Changing an antibody one variant at a time against a Diversisporales SAM domain-containing protein

The target is a SAM domain-containing protein from Diversisporales, possibly just one domain of it: MSNLPTVEHVKTWSQEDVKIFLQNNKIELDLEDKDIEILYNQKVKGSNFFDFTITDFKRWKIPLKPAKKIVKLIKDIQKESTIVIGK

The starting antibody Fv, with its heavy and light chains each numbered sequentially: VH: QVHLVQSGSELKKPGASVKVSCKASGYTLIDKGLKWVRQAPGQGLEWMGWIDLETGEPAYAQGFTGRFVFSLDTSVDTAFLEISSLKTEDTGIYYCATRVLSYSGSTRFYYYSTEVWGRGTLVTVSS VL: QSVLTQPPSASGTPGQSVNISCSGSSSNIGEFNVYWYQQLPGTAPKLLIYRNNVRPSGVPDRFSGSKSDTSASLAISGLRSEDEADYYCATVDSNKNQVLFGGGTKLTVL

Modelled complex:
């Protein structure tokens, strides 16, 4: 994934915004529509997007491969935003 | 396109103060943080800290927590660096910089694309 | 105040390749993204590489970045005379809770 959203913009996302984002990245994340629906039903949105761990995704029965890719994506988004952390 | 337009060179004596401005002009979205970078003559880049353009809250690197003040005037889209009690070792070029945001219509999010720098303001402190 | 170590100079001839190293630690390069800046003589720095290996629009593909463990490298292929500049790596350090620049590398194209 060459372009990453900013932490600040992600934090404004609704459940619908997260769903659209995941749909647009299904292939790269190895997600299926059923997995995206699970995440939607768990109320995944921008305000909680960065709180999830591999354990949470396992609990919701998201397959390990897309779960690892989402956790990596979360970390990659946060690492880019860290360059402005001086607050 | 966005440009960061910095104020002109300053020649000061030790003990004086200086206020450098950095005005955003043009049409594009930029990051909420604007950083300040110092470069002493013939030396490398030194990160001084940054200011949150939404809240006006500054954060300073080690060694820049005393005589250096970052501030904003949002009515004119301008950030300021003020240096008080100037010393000869404050001589250098002072840059402002911020990340540029671009929008991806296909993915529907803002992302950091590049970074824009002012041309720098030379501050010379000499007796 | 740099804890990121770069060679002070590097050189090459037109058409050749060079690598500029940036050595850090687990609290900076090992944990955070690396950025590279080009500073042409008498000009402001320009972002050359972000997120370890991504080129902003307008940066030629002969510039590439990589990182492994606690080190990063900027590779410049097909050297040109206009590449003669100072090059800085940068990253965050969790112990200092701030951005750090490397000491810079002066590249000469002979």

All structures and binding outcomes here are computed predictions, and none has been tested by experiment.

The first variant makes the change heavy W50→M in CDR-H2, and predicted affinity is about the same. The tryptophan lies against I85, G86 and K87 at the target's C-terminal end. Methionine, slimmer and more flexible, meets V84 instead, while light N97 picks up a contact with the target's I85. One set of contacts seems to substitute for another, and the starting design is kept.

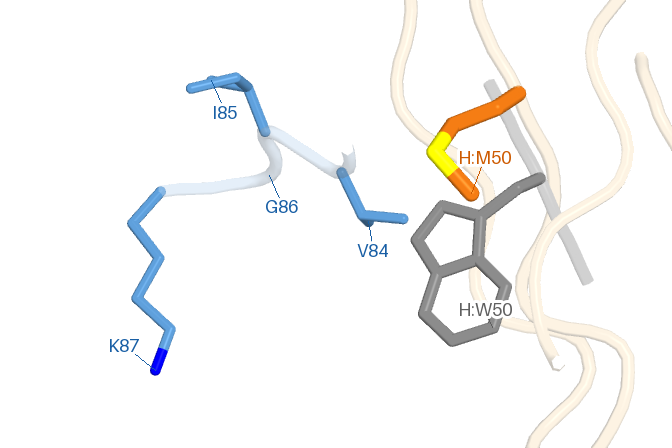
Heavy W50→M near the target's V84, I85, G86 and K87, with the old side chain in gray, the new one in orange and target residues in blue. Here and below, any dashes link polar atoms that lie close in one sampled model; the text counts only contacts that most of the models share.

Heavy K32→R, in CDR-H1, is predicted to boost binding. Lysine forms a salt bridge with E8 on a target helix, and arginine forms the same one. The contacts therefore don't explain the gain, although arginine's flat guanidinium group can offer a carboxylate more hydrogen bonds. This variant becomes the best design so far.

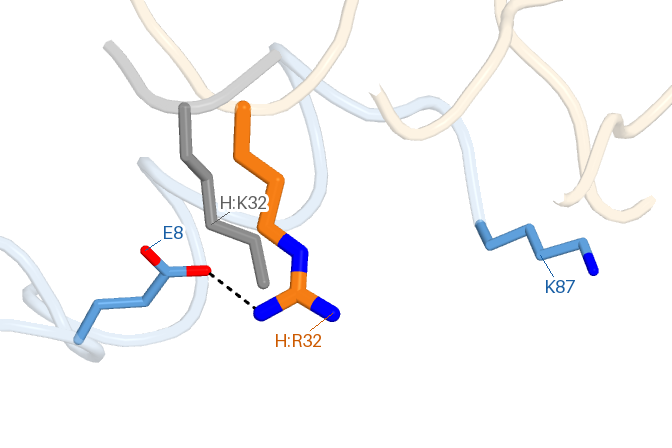
Heavy K32→R with the target's E8 and K87.

Changing heavy Y111→F in CDR-H3 is computed to be strongly unfavorable. The tyrosine rests against N3 in the target's N-terminal loop, but with phenylalanine the complex cannot be modelled reliably. Only a hydroxyl has been removed, and it had no evident hydrogen bond to the target, so the cause is unclear. The change is not kept.

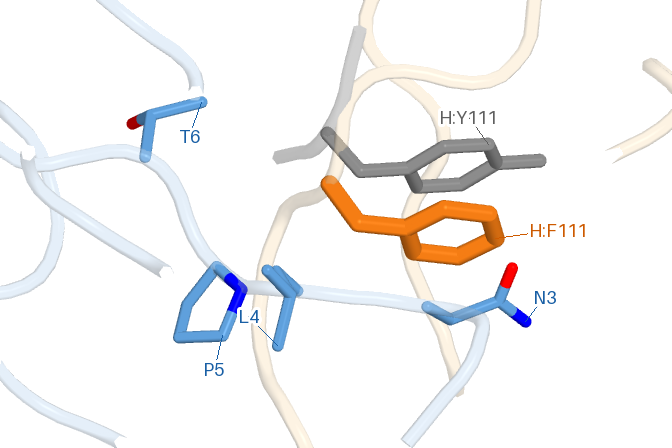
Heavy Y111→F with the target's N3, L4, P5 and T6.

With heavy R99→V, also in CDR-H3, predicted affinity is far lower. Arginine forms a salt bridge with E80 on a target helix, and the valine variant has no dependable binding position. A short, uncharged side chain cannot pair with the glutamate, which may account for the loss.

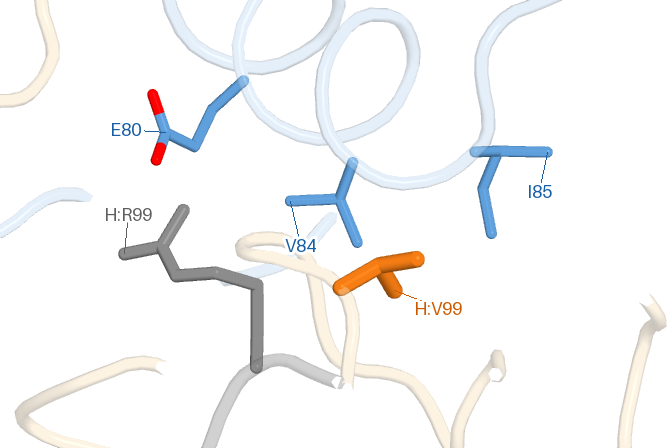
Heavy R99→V, laid onto the earlier design's pose, with the target's E80, V84 and I85.

Heavy R99→K is predicted to diminish binding sharply. Lysine retains the positive charge that arginine presents to the target's E80, yet the placement of the antibody is again uncertain. Together, the two variants suggest that charge alone is insufficient and that arginine's reach or hydrogen-bonding geometry matters. Heavy R99 stays.

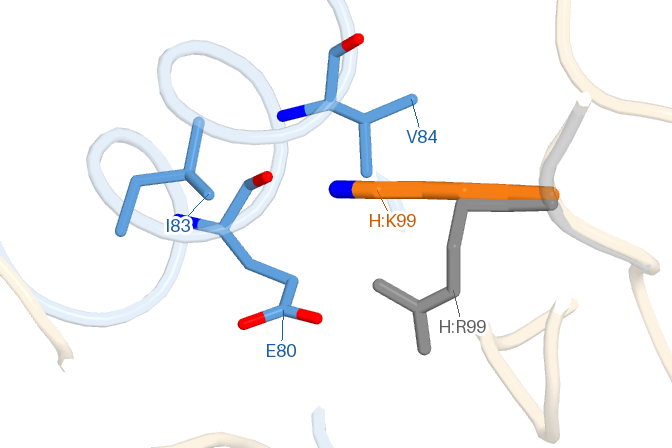
Heavy R99→K, laid onto the earlier design's pose, with the target's E80, I83 and V84.

Light F32→Q, in CDR-L1, is expected to enhance affinity. Phenylalanine only grazes the target's T82, and glutamine is just as loosely in touch with K79. Such faint contacts explain little, though a polar amide may suit this edge of the interface better than a hydrophobic ring with little to cover. The best design so far now carries heavy R32 and light Q32.

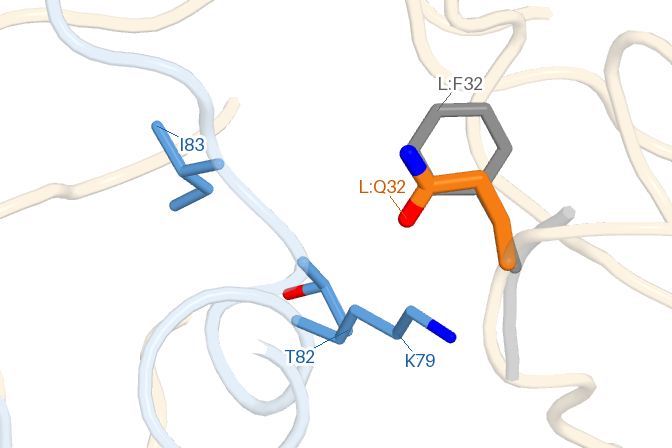
Light F32→Q with the target's K79, T82 and I83.

The variant with heavy Y110→L in CDR-H3 is expected to be a weaker binder. Tyrosine lies against the target's H9, hydrogen bonds to it through the backbone, and makes a backbone-to-backbone hydrogen bond with T6. Leucine keeps the H9 interactions but loses the T6 bond, and the antibody settles differently. Heavy F109 leaves the target's N3, L4 and P5 for D17 and I20, while heavy Y111 reaches L4. Tyrosine may help seat the loop in a way leucine cannot, and it is retained.

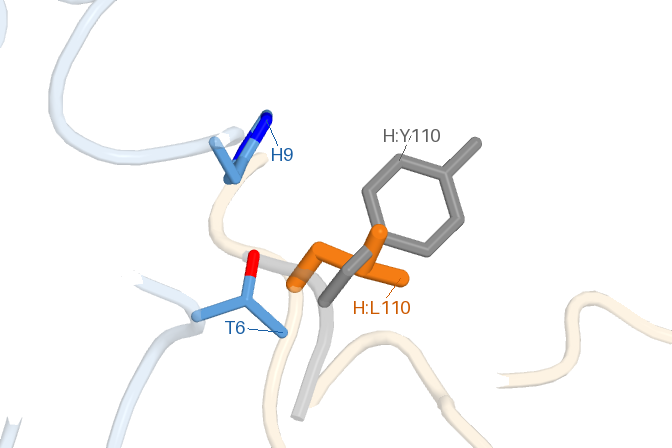
Heavy Y110→L with the target's T6 and H9.

Heavy Y112→S, further along CDR-H3, is expected to reduce affinity greatly. The tyrosine ring sits against the target's T6 and E80, bridging the N-terminal loop and a helix from the far end of the sequence. Serine merely brushes L4 and T6. Light Y35 and light V92 gain contacts with the target's E80 and I83, respectively, but these apparently cannot make up for the missing ring. The variant is dropped.

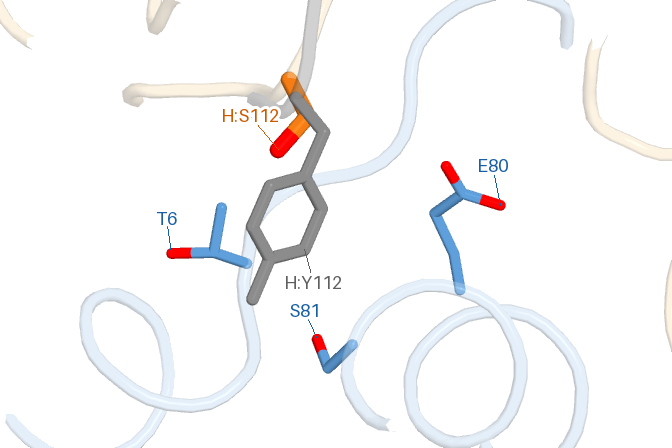
Heavy Y112→S with the target's T6, E80 and S81.

For heavy Y110→R, predicted affinity is lower. Arginine still touches and hydrogen bonds to the target's H9, but tyrosine's backbone bond with T6 is gone. Heavy F109 again lets go of the target's N3, L4 and P5. In return, heavy L101 meets T6, and heavy R108 gains a backbone hydrogen bond to H9 and a salt bridge with D17. New contacts do not guarantee a better prediction, and heavy Y110 remains.

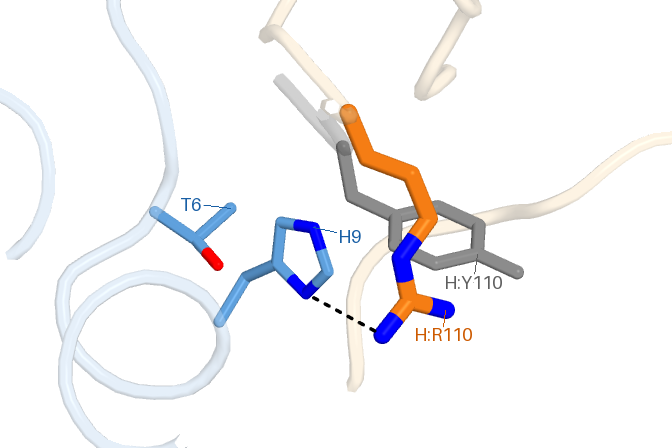
Heavy Y110→R with the target's T6 and H9.

Combining heavy W50→L with heavy T107→G in CDR-H3 is computed to be favorable. In the best design so far, tryptophan touches the target's V84 and I85 and hydrogen bonds to the V84 backbone. Leucine keeps only a hydrophobic contact with I85, and neither residue at heavy 107 engages the target consistently. Elsewhere, heavy L101 meets the target's T6 and heavy R108 pairs with D17, while heavy F109 leaves N3, L4 and P5, and heavy D31 comes near the like-charged E8. Glycine may let the loop relax, or leucine may fit better, but their effects cannot be separated. Both changes are carried forward.

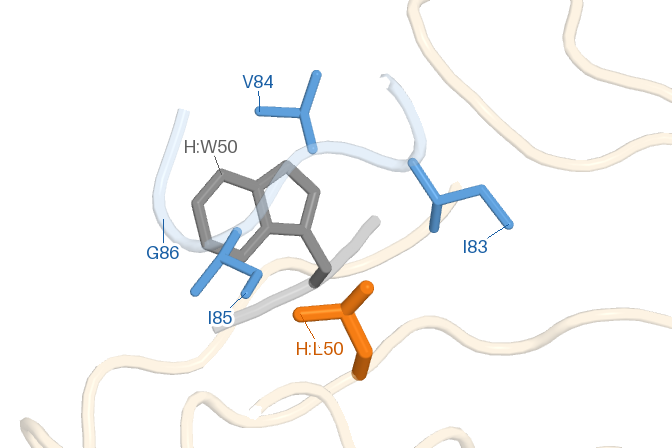
Heavy W50→L with the target's I83, V84, I85 and G86.

Light R51→K, in CDR-L2, gives a variant expected to be a much weaker binder. Arginine touches both L4 and E80 of the target, whereas lysine reaches only E80. Heavy R99 also trades its salt bridge with E80 for a hydrogen bond to that residue's backbone. Heavy L101 loses T6, heavy F109 returns to N3 and L4, and heavy D31 moves away from E8. Arginine's longer, broader side chain may be needed to span this site, and it stays.

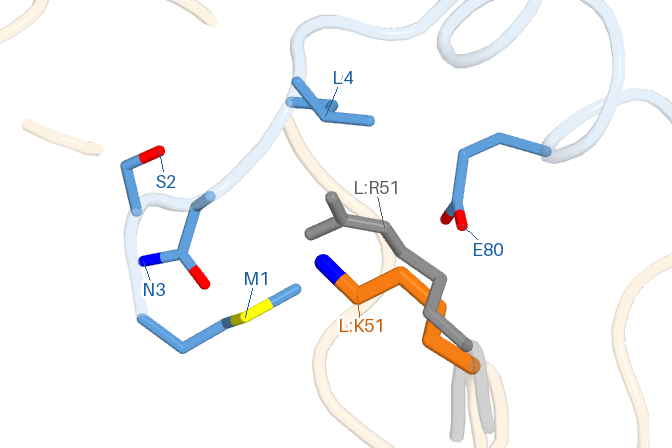
Light R51→K with the target's M1, S2, N3, L4 and E80.

Light N97→Y, in CDR-L3, leaves predicted affinity essentially unchanged. Asparagine skims the target's T82, V84 and K87, while tyrosine lies against I85 and K87 and makes a backbone-to-backbone hydrogen bond with G86. Across the interface, heavy F109 regains the target's N3, L4 and P5, but heavy L101 loses T6, heavy R108 loses its D17 salt bridge, and heavy D31 withdraws from E8. Gains and losses may cancel, and the change is not adopted.

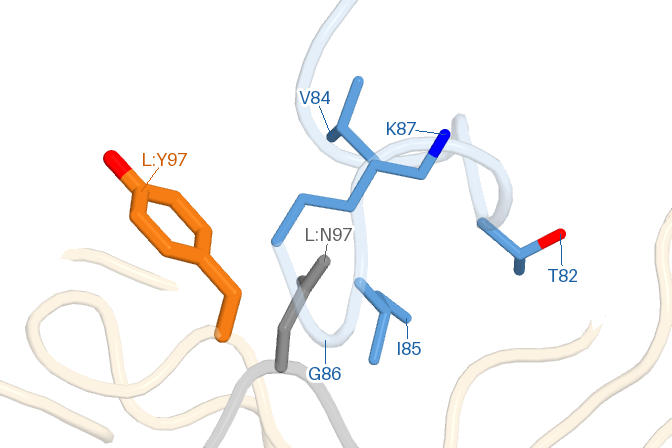
Light N97→Y with the target's T82, V84, I85, G86 and K87.

The change light R51→H is computed to be highly unfavorable. Arginine's contacts with the target's L4 and E80 give way to a complex too uncertain to interpret. Histidine is shorter and mostly uncharged at neutral pH, so it is probably a poor partner for this acidic spot. As with lysine, the result points toward arginine, which is kept.

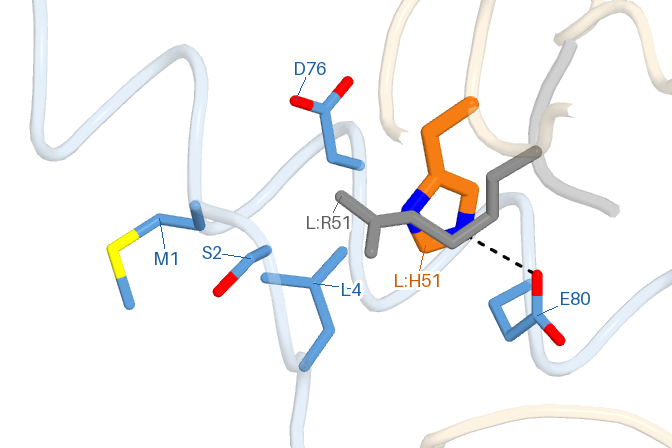
Light R51→H with the target's M1, S2, L4, D76 and E80.

Heavy Y110→F is predicted to diminish binding substantially. Both residues lie against the target's H9 and hydrogen bond to it through the backbone, so the contacts offer no explanation. The hydroxyl may matter for solvation or loop shape. Since leucine and arginine are also predicted to be weaker here, the preference seems to be for tyrosine itself, and it is left in place.

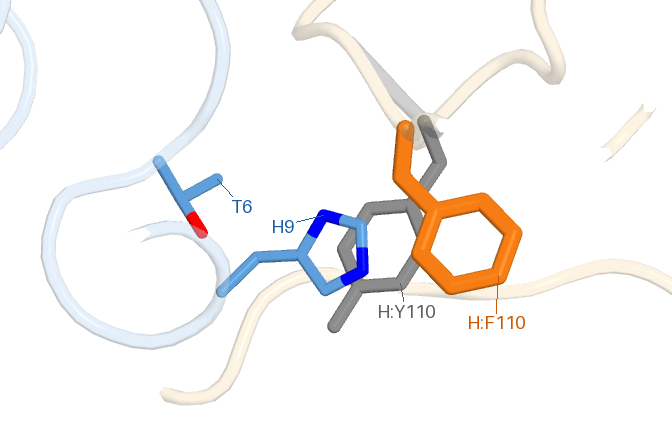
Heavy Y110→F with the target's T6 and H9.

Heavy Y112→H together with light V99→Q in CDR-L3 is expected to reduce affinity. Tyrosine now covers the target's L4, P5, T6 and E80 and hydrogen bonds to S81. Histidine preserves a backbone-to-backbone bond with L4 and the contacts with T6 and E80, but loses the rest. Glutamine, meanwhile, hardly reaches the target's I83, against which valine sits snugly. A smaller ring and a lost hydrophobic contact could each contribute, and neither change is kept.

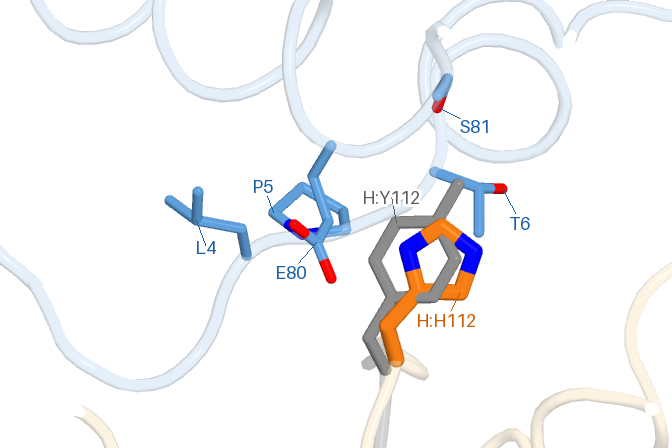
Heavy Y112→H with the target's L4, P5, T6, E80 and S81.

Pairing heavy Y110→Q with light R51→V makes predicted affinity much lower. The tyrosine engages the target's H9 and the arginine its L4 and E80, but without them no trustworthy arrangement emerges. Both positions have already proved sensitive in the predictions, so either change could be responsible. The best design so far stands.

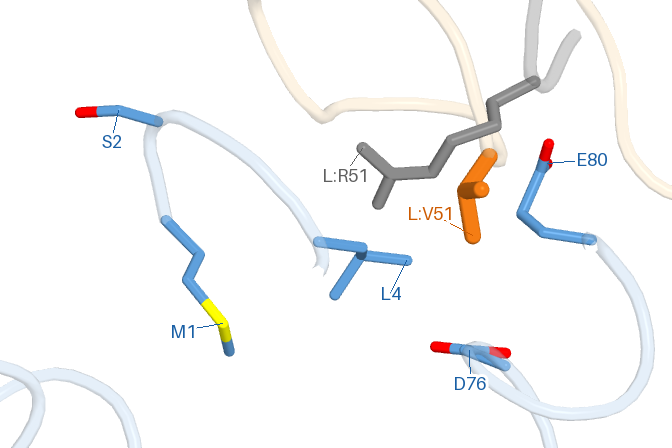
Light R51→V with the target's M1, S2, L4, D76 and E80.

Heavy Y111→F together with light K96→Q in CDR-L3 is predicted to boost binding. Tyrosine rests on the target's N3, L4 and P5, and phenylalanine keeps these and adds F21, a plausible match for a nonpolar ring. Neither residue at light 96 has a lasting target contact. Heavy Y111→F alone was strongly unfavorable in an earlier design, so the difference may come from the changes adopted since, from light Q96, or from uncertainty in the predictions. Both changes are kept.

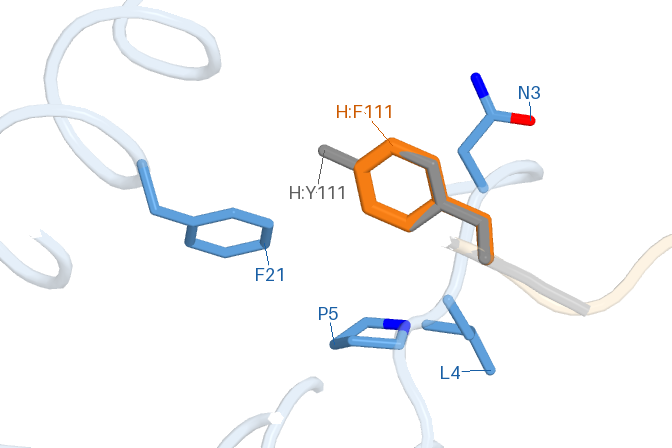
Heavy Y111→F with the target's N3, L4, P5 and F21.

This variant is the best overall. It carries heavy K32→R, W50→L, T107→G and Y111→F, plus light F32→Q and K96→Q. Its interface is modelled with confidence, and it is expected to be a far stronger binder than the starting design.

The final sequence is: VH: QVHLVQSGSELKKPGASVKVSCKASGYTLIDRGLKWVRQAPGQGLEWMGLIDLETGEPAYAQGFTGRFVFSLDTSVDTAFLEISSLKTEDTGIYYCATRVLSYSGSGRFYFYSTEVWGRGTLVTVSS VL: QSVLTQPPSASGTPGQSVNISCSGSSSNIGEQNVYWYQQLPGTAPKLLIYRNNVRPSGVPDRFSGSKSDTSASLAISGLRSEDEADYYCATVDSNQNQVLFGGGTKLTVL

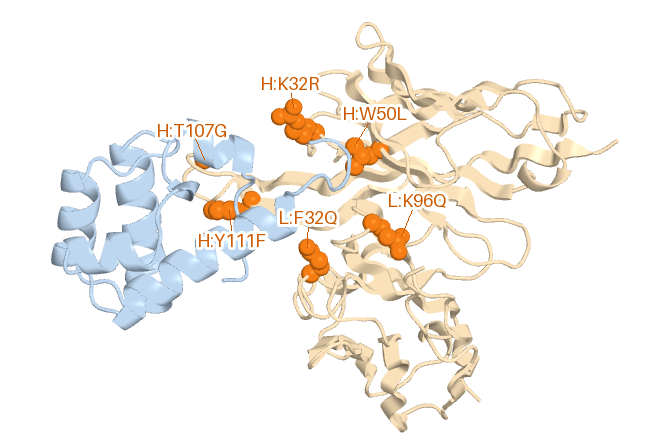
The whole final complex, with the target in pale blue, the binder in pale orange and side chains that differ from the start as orange spheres.

Against this target, the predictions favor arginines facing its acidic residues. In the final model, heavy R32 pairs with E8, heavy R99 with E80, heavy R108 with D17 and light R51 with D76. Light R51 also hydrogen bonds to the backbone of the target's M1 and S2, while light N33 and Y35 hydrogen bond to E80. Arginine is preferred to lysine at all three positions where they are compared: heavy 32, heavy 99 and light 51.

The predictions also favor aromatic side chains along CDR-H3. Heavy F109 covers the target's W13, D17, I20 and F21, heavy Y110 meets H9, and heavy Y112 spans the N-terminal loop and E80. Heavy F111 fits against N3, L4, P5 and F21, though it is supported only alongside the other final changes. Nearer the margins there is more freedom, with methionine or leucine tolerated at heavy 50, tyrosine tolerated at light 97 and glutamine preferred at light 32.

The changes to avoid, by these predictions, are replacing heavy R99 or light R51, even with lysine, replacing heavy Y110, even with phenylalanine, and shrinking heavy Y112.